Antibody edits against a ParE-like toxin domain

How can one antibody satisfy a surface where lysines and arginines lie among acidic and greasy side chains? Burying a charge costs it its water, so it needs a partner, while a nonpolar patch needs a matching shape. That is the problem posed by this ParE-like toxin domain-containing protein. The structures here are computational predictions, and every outcome is calculated from their interfaces, not measured.

The target sequence: MKLVAIDRNLKAQKNAQDRIIKKGKELLKAFLRKEVYPKKLRDGYGYKMDINLDWRLFSEDLKVWLIVEHHAYNKLCGVKGTHK

The starting antibody Fv: VH: EVQLVESGGGLVQPKGSLKLSCAASGFTFSDYRMNWVRQAPGKGLEWVARINIEFLSYATYYADSVKDRFTISRDDSQSMLYLQMNNLKTEDTAMYYCVRGPQIDDSDDDGAYLEYWGQGTLVTVSA VL: DIQMTQSTSSLSASLGDRVTISCRASQDIKKYLNWYQQKPDGTVKVLIYYASKLVSGVPSRFSGSGSGTDYSLTISNLEQEDIATYFCQQSDDSPSTFGGGTKLEIK

Structure prediction before any mutation:
Amino acid sequence: MKLVAIDRNLKAQKNAQDRIIKKGKELLKAFLRKEVYPKKLRDGYGYKMDINLDWRLFSEDLKVWLIVEHHAYNKLCGVKGTHK
Amino acid sequence: EVQLVESGGGLVQPKGSLKLSCAASGFTFSDYRMNWVRQAPGKGLEWVARINIEFLSYATYYADSVKDRFTISRDDSQSMLYLQMNNLKTEDTAMYYCVRGPQIDDSDDDGAYLEYWGQGTLVTVSA
Amino acid sequence: DIQMTQSTSSLSASLGDRVTISCRASQDIKKYLNWYQQKPDGTVKVLIYYASKLVSGVPSRFSGSGSGTDYSLTISNLEQEDIATYFCQQSDDSPSTFGGGTKLEIK
């Protein structure tokens, strides 16, 4: 999985389309203006905001953000161990 | 088959240093967050450290009890996890387990768990 | 940190018995509670996640329940291979923390 730098505190997966990157930038600006709030992931795994159904902004520290594809790894079987 | 094999444990004096290794096989090592978890003799389990994947800049996290003394690192080309332990104390005596964490975006609404554990390597810190 | 308490450190039971192991959190952990089995040889396996969901390949005689601060693991029809120490772990908030363990022995 490869990342490209978009801005000082923003990177994206190489396969992210320009429209996804643009939406991600807008969403990140809304977060910085305190207009949106990230979902906190369990056990300190970070924070996320949805760009759309398939793409997210992800951060572990609320400072550096990544535009990444979302995937549903355990929904096919209902148990985490079976997807491996 | 997922396998995690720890090595490098042994007897060390207080204030000494030791470096643990974990050889991983049976999965794409670079896709997974990795952890060290320890168990003092006759006691419960304690999470020690986590290292992220390259995609997340190999960010590291430590339990307060080991912060500034222990350093977690990884070599993705060799599928190796490491724990450098400095300034060891008698309370660091434990079995140390290499444990595979979730892939990125694995933590859904059901939470995460530590599915694959090595067999452990024993560290004894004794004067 | 969230403290996890397993008030029973050791439990003896007979083959075929139904046993229940309790785990209490110092605060609401919203069902983010896992159960692990540590065999005498040191091998650790996850049995249950999200309080009640069975990990694939784990026998159905294992079940979990609970919410809020109170959780339990139940083993029905106890078998010799179930000799182990059982740990709960909260995965709600960092750092993730474990209970002290409950050692299960066969009479």

H: and L: mark the antibody's heavy and light chains, each numbered sequentially, and unprefixed residues are the target's. Each variant is built from and compared with the reference, the best design so far.

Is a variant with H:asparagine 52 to arginine, H:phenylalanine 55 to leucine and H:tyrosine 113 to isoleucine better, worse or tied? Tied, in the prediction, so the reference stays. In CDR-H2, H:Arg52 turns a hydrogen bond to Glu60 into a salt bridge, and H:Leu55 keeps Leu3 while trading Leu66 for Met1, Gln13 and Val68. In CDR-H3, H:Ile113 packs on Val79 but gives up the tyrosine's hydrogen bond to the Lys80 backbone. The pose shifts, and gains and losses seem to cancel.

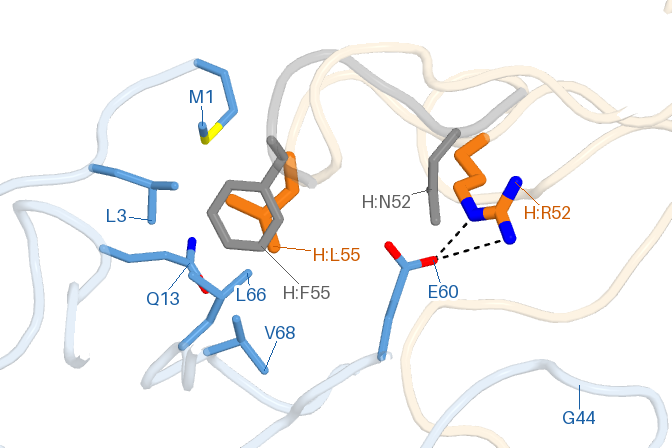
H:phenylalanine 55 to leucine and H:asparagine 52 to arginine near Leu3, Glu60 and Leu66, with old side chains gray, new ones orange and target residues blue. Each close-up shows one of several predicted models, with close polar atoms joined by dashes; the text goes by what most predictions agree on, which may be fewer bonds.

Should H:proline 102 to alanine, H:tyrosine 113 to aspartate and L:valine 55 to alanine be avoided? Together, yes: predicted binding drops. In the reference, H:Pro102 rests on Tyr45 and H:Tyr113 on Lys80, while L:Val55 makes no lasting contact. The variant cannot be placed reliably, but losing proline's rigidity and tyrosine's bulk may loosen CDR-H3.

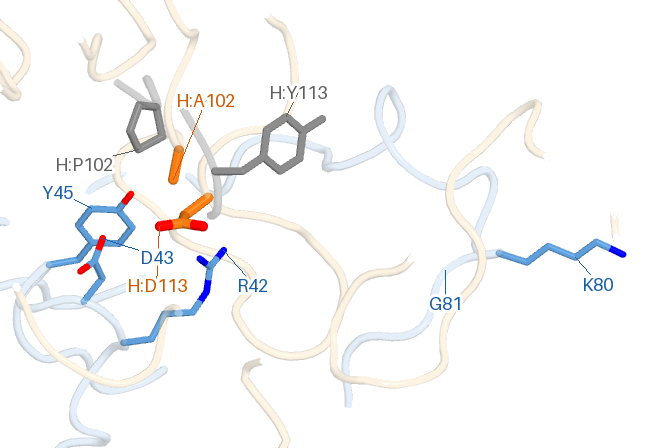
H:tyrosine 113 to aspartate and H:proline 102 to alanine, with Tyr45 and Lys80.

Would H:aspartate 108 to lysine and L:aspartate 92 to tryptophan be worth keeping? No, modelled binding declines, and the pose is uncertain. H:Asp108 forms a salt bridge with Lys80, and L:Asp92, in CDR-L3, forms one with Arg42. Reversing one charge and erasing the other probably suits these basic loops poorly.

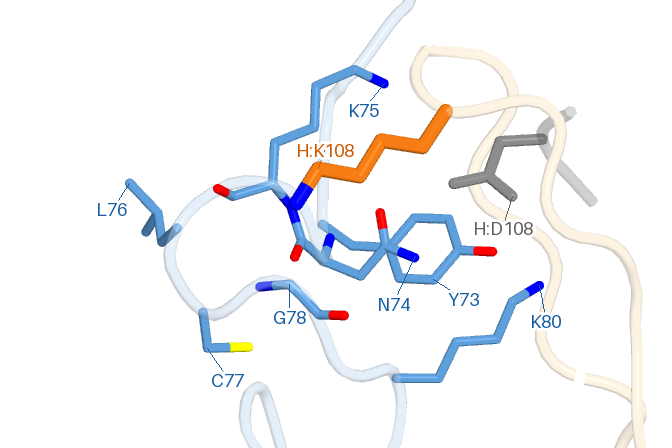
H:aspartate 108 to lysine, laid onto the reference pose near Cys77, Gly78 and Lys80.

H:leucine 56 to tryptophan, H:aspartate 105 to glycine and L:serine 56 to asparagine: keep or toss? Keep; predicted binding improves, and this becomes the reference. H:Trp56 adds Ser59 to the leucine's contacts with Phe58 and Glu60. Where H:Asp105 hydrogen-bonded to His70, the glycine backbone bonds to both His70 and Arg56. In CDR-L2, L:Asn56 exchanges packing on Thr82 for a backbone hydrogen bond to Asn74. A broader ring and a closer-fitting loop may both help, but the pose shifts and the credit cannot be divided.

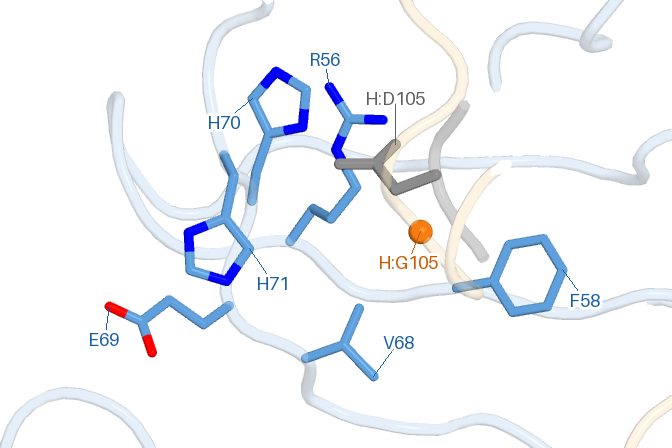
H:aspartate 105 to glycine, with Arg56, Phe58 and His70.

How does H:aspartate 31 to glycine rate, with L:tyrosine 32 to aspartate and L:aspartate 92 to tyrosine? Far worse, by computation, with no dependable pose. In the reference, H:Asp31 of CDR-H1 hydrogen-bonds to the Met1 backbone, while L:Tyr32 of CDR-L1 packs on Arg42 and L:Asp92 pairs with its charge. Swapping ring and acid preserves the ingredients, so their placement may be what matters.

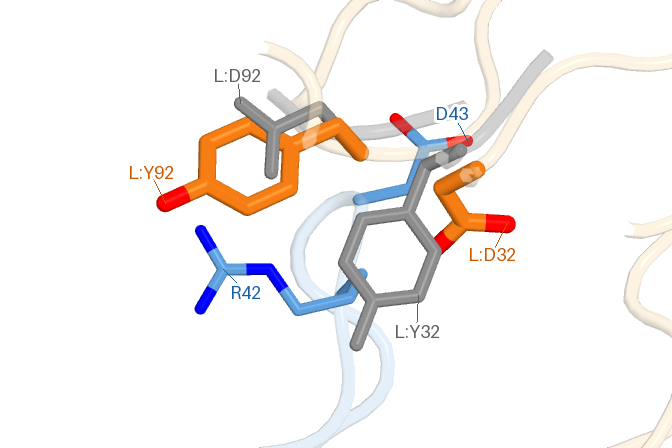
L:aspartate 92 to tyrosine and L:tyrosine 32 to aspartate, laid onto the reference pose beside Arg42 and Asp43.

Is there reason to avoid H:glycine 105 to glutamate, H:glycine 111 to threonine and L:asparagine 56 back to serine? Yes, expected binding falls, and no clear pose emerges. In the reference, the H:Gly105 backbone bonds to Arg56 and His70, H:Gly111 grazes Tyr73, and L:Asn56 bonds to Asn74. Side chains on both glycines could crowd CDR-H3 or restrict its bends.

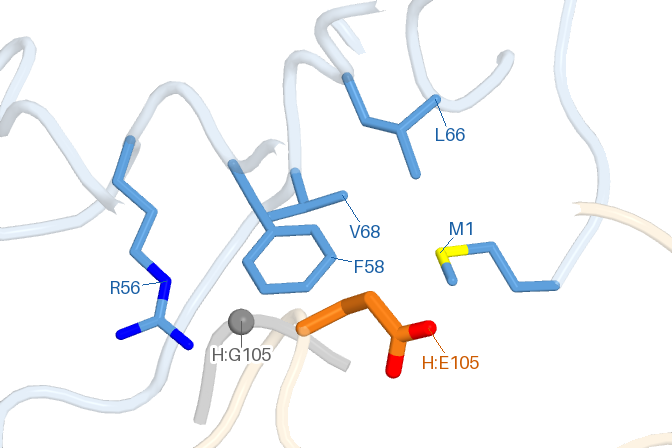
H:glycine 105 to glutamate, with Arg56, Phe58 and Val68.

If H:isoleucine 104 to alanine, H:glycine 111 to aspartate and L:serine 91 to lysine were adopted, would they be worth keeping? No, computed binding declines. H:Ile104 packs on Phe58, whereas alanine only brushes Met1. H:Asp111 merely skims His70, and L:Lys91 turns a faint touch on Asp43 into packing, without a salt bridge. Charge pairs rearrange elsewhere and H:Arg33 stops packing on Tyr45. Lost nonpolar contact is a plausible cause.

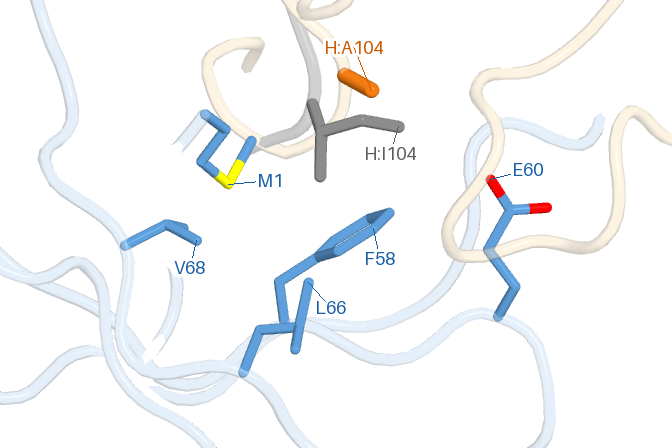
H:isoleucine 104 to alanine, with Met1, Phe58 and Leu66.

Keep or toss H:aspartate 31 to glutamate, H:arginine 50 to glycine and L:tyrosine 32 to leucine? Toss; predicted binding worsens sharply, and the complex has no trustworthy arrangement. The edits lengthen the acid that meets Met1 and remove the ring against Arg42. H:Arg50 of CDR-H2 only grazes Asp43 and Tyr45, but deleting so large a side chain might unsettle neighbouring loops.

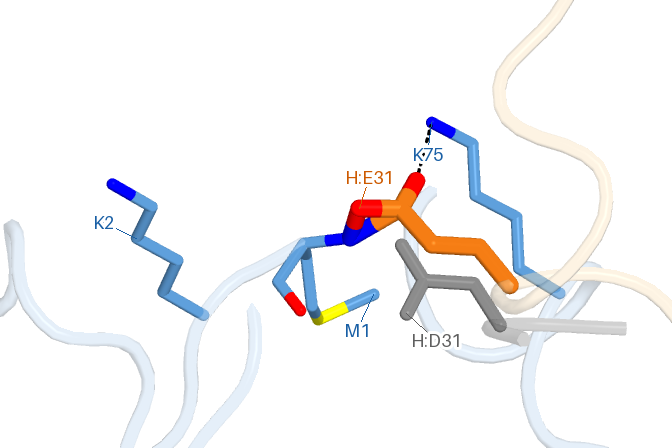
H:aspartate 31 to glutamate, with Met1, Lys2 and Lys75.

Better, worse or tied for H:phenylalanine 55 to isoleucine, L:leucine 54 to asparagine and L:serine 91 to threonine? The prediction is a tie, and the reference stands. H:Ile55 retains Leu3 and Leu66 but releases Lys11 and Val64. L:Asn54 loses a marginal touch on Asn74. L:Thr91 gains a backbone hydrogen bond with Asp43 as L:Asp92 loses one. The patch around Leu66 apparently does not demand an aromatic ring at H:55.

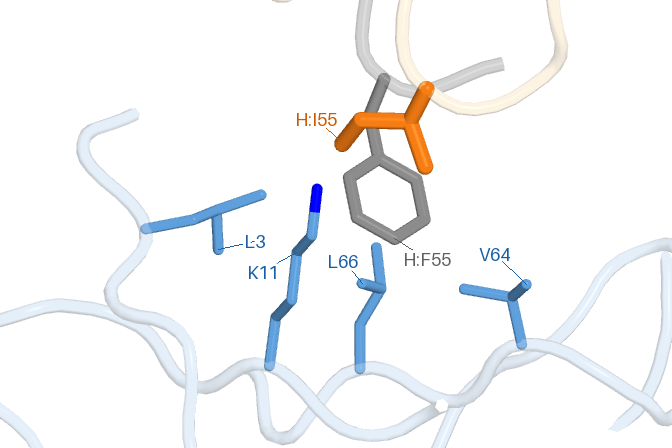
H:phenylalanine 55 to isoleucine, with Leu3, Lys11, Val64 and Leu66.

Should one avoid H:asparagine 52 to alanine with H:phenylalanine 55 to tyrosine? No, the pair raises modelled binding and becomes the reference. H:Ala52 surrenders the hydrogen bond to Glu60. H:Tyr55 leaves Leu3, keeps Lys11, Val64 and Leu66, and hydrogen-bonds to the backbones of Lys11 and Trp65. Next door, H:Trp56 gains packing on Leu66 and a bond to the Val64 backbone. The new hydroxyl, the room left by alanine, or both may help CDR-H2 settle.

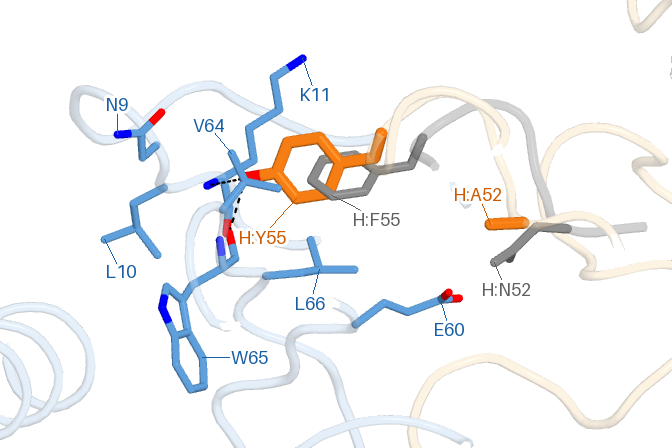
H:phenylalanine 55 to tyrosine and H:asparagine 52 to alanine, with Lys11, Glu60, Val64 and Trp65.

Would H:leucine 114 to phenylalanine and L:tyrosine 49 to phenylalanine be worth adopting? No, predicted binding declines steeply, leaving the pose unresolved. In the reference, H:Leu114 of CDR-H3 hardly reaches Tyr45, and the framework residue L:Tyr49 packs on Tyr73 and Asn74. These contacts do not explain so large a loss, though extra bulk at the base of CDR-H3 could distort the loop.

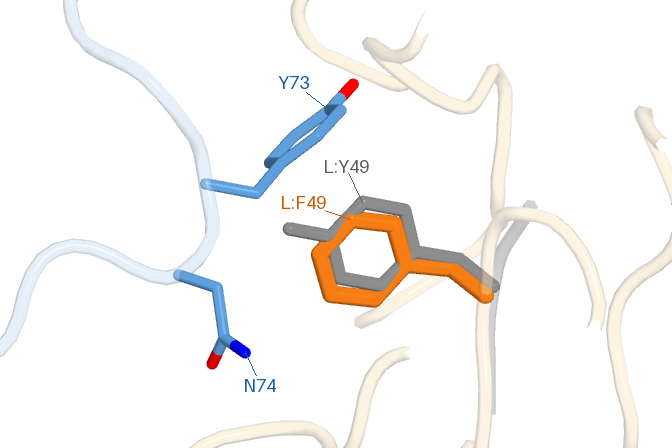
L:tyrosine 49 to phenylalanine, laid onto the reference pose beside Tyr73 and Asn74.

H:tyrosine 55 to leucine, H:glutamine 103 to glutamate and L:tyrosine 49 to phenylalanine: keep or toss? Keep; computed binding improves, giving a new reference. H:Leu55 still packs on Lys11, Val64 and Leu66, without the tyrosine's hydrogen bonds. L:Phe49 leaves Tyr73 and Asn74 and just brushes Lys80. Position H:103 makes no stable contact before or after, though its new charge may complement the basic surface from a distance. The pose shifts, and the contacts do not account for the gain. Since L:Phe49 is tolerated here, H:Phe114 is the likelier culprit in the previous variant.

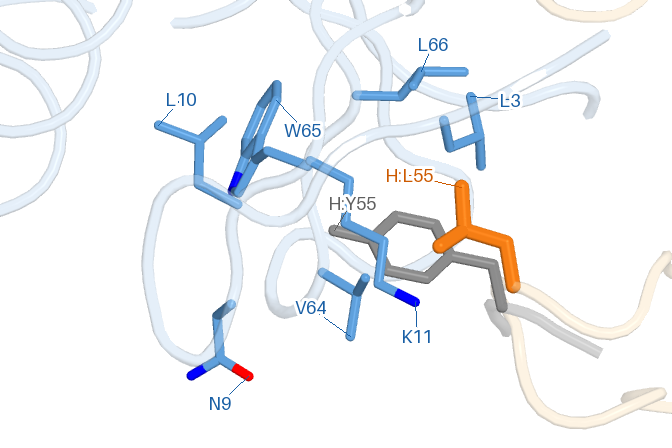
H:tyrosine 55 to leucine, with Lys11, Val64, Trp65 and Leu66.

Which verdict fits H:aspartate 106 to asparagine, L:asparagine 56 to isoleucine and L:proline 95 to glutamine? Much worse, as predicted, with no reliable placement. In the reference, H:Asp106 hydrogen-bonds to His70 and, through a backbone bond, to Lys80. L:Asn56 skims Cys77 and Gly78, and L:Pro95 skims Asp43. Neutralizing the acid may weaken attraction, and losing proline may reshape CDR-L3.

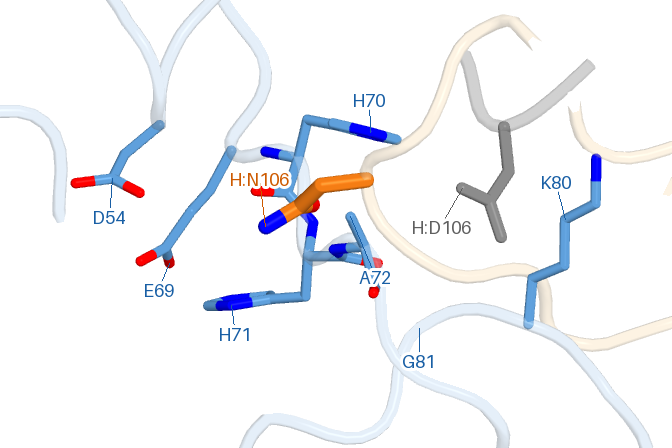
H:aspartate 106 to asparagine, laid onto the reference pose near His70 and Lys80.

Should H:tryptophan 56 to valine and H:glutamate 115 to methionine be avoided? Yes, expected binding drops greatly. The tryptophan covers Phe58 through Asp61, packs on Leu66 and bonds to the Val64 backbone, whereas valine reaches only Glu60. The pose shifts, and H:Leu55 loses Lys11 and Val64. H:Met115 forfeits only a faint touch on Val79, so the missing ring is the more probable cause.

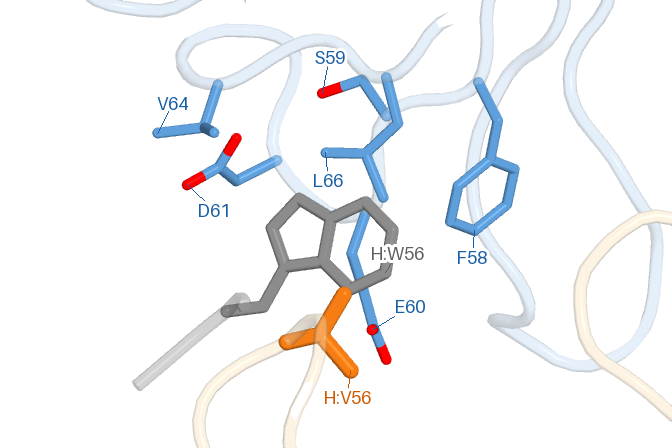
H:tryptophan 56 to valine, with Phe58, Glu60, Val64 and Leu66.

Are H:arginine 50 to glycine, H:isoleucine 104 to valine and H:aspartate 108 to tyrosine worth keeping? No, modelled binding falls heavily, and the pose is in doubt. The edits trim the side chain on Phe58 and remove an acid that now pairs with Arg56 and hydrogen-bonds to His70. H:Arg50 touches the Asp43 to Tyr45 loop only lightly, yet both variants lacking it fare very poorly, hinting at a structural role.

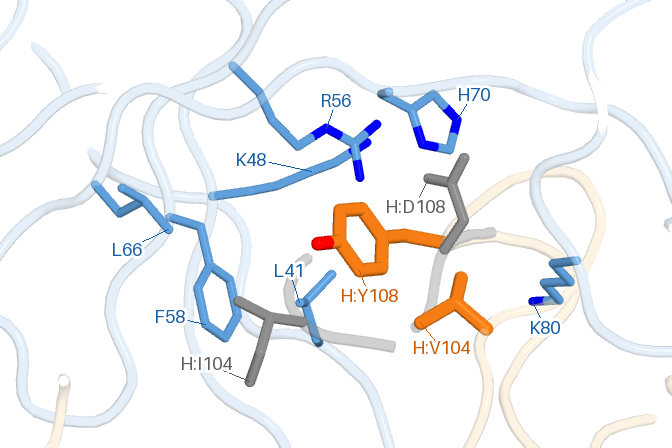
H:aspartate 108 to tyrosine and H:isoleucine 104 to valine, laid onto the reference pose near Arg56, Phe58 and His70.

The best design carries H:Ala52, H:Leu55, H:Trp56, H:Glu103, H:Gly105, L:Phe49 and L:Asn56. It is predicted to bind far better than the start, with moderate confidence in its interface.

Its sequence: VH: EVQLVESGGGLVQPKGSLKLSCAASGFTFSDYRMNWVRQAPGKGLEWVARIAIELWSYATYYADSVKDRFTISRDDSQSMLYLQMNNLKTEDTAMYYCVRGPEIGDSDDDGAYLEYWGQGTLVTVSA VL: DIQMTQSTSSLSASLGDRVTISCRASQDIKKYLNWYQQKPDGTVKVLIFYASKLVNGVPSRFSGSGSGTDYSLTISNLEQEDIATYFCQQSDDSPSTFGGGTKLEIK

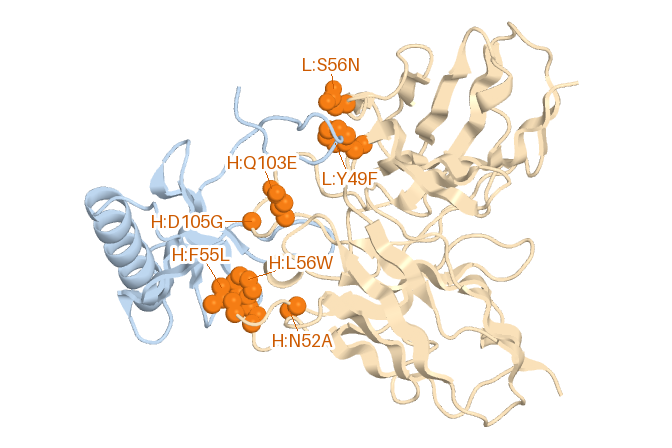
The whole final complex, with the target pale blue, the antibody pale orange and side chains that differ from the start as orange spheres.

What does this target want? The predictions favor broad nonpolar cover over Phe58, Val64 and Leu66, with tryptophan at H:56, isoleucine at H:104 and leucine at H:55, where other hydrophobic side chains also fit. They favor an acidic, flexible CDR-H3, with aspartates at H:106, H:108 and H:109 facing His70, Arg56, Lys39 and Lys48, and glycines at H:105 and H:111. Arg42 is met by a ring at L:32 and an acid at L:92, Tyr45 by H:Pro102 and H:Arg33, and Glu60 by that arginine's charge.

The predictions disfavor shrinking H:Trp56 or H:Ile104, removing the contacting acids, adding side chains to those glycines, enlarging H:Leu114 and replacing H:Arg50 with glycine. Because every variant combines edits, these preferences remain inferences about individual positions.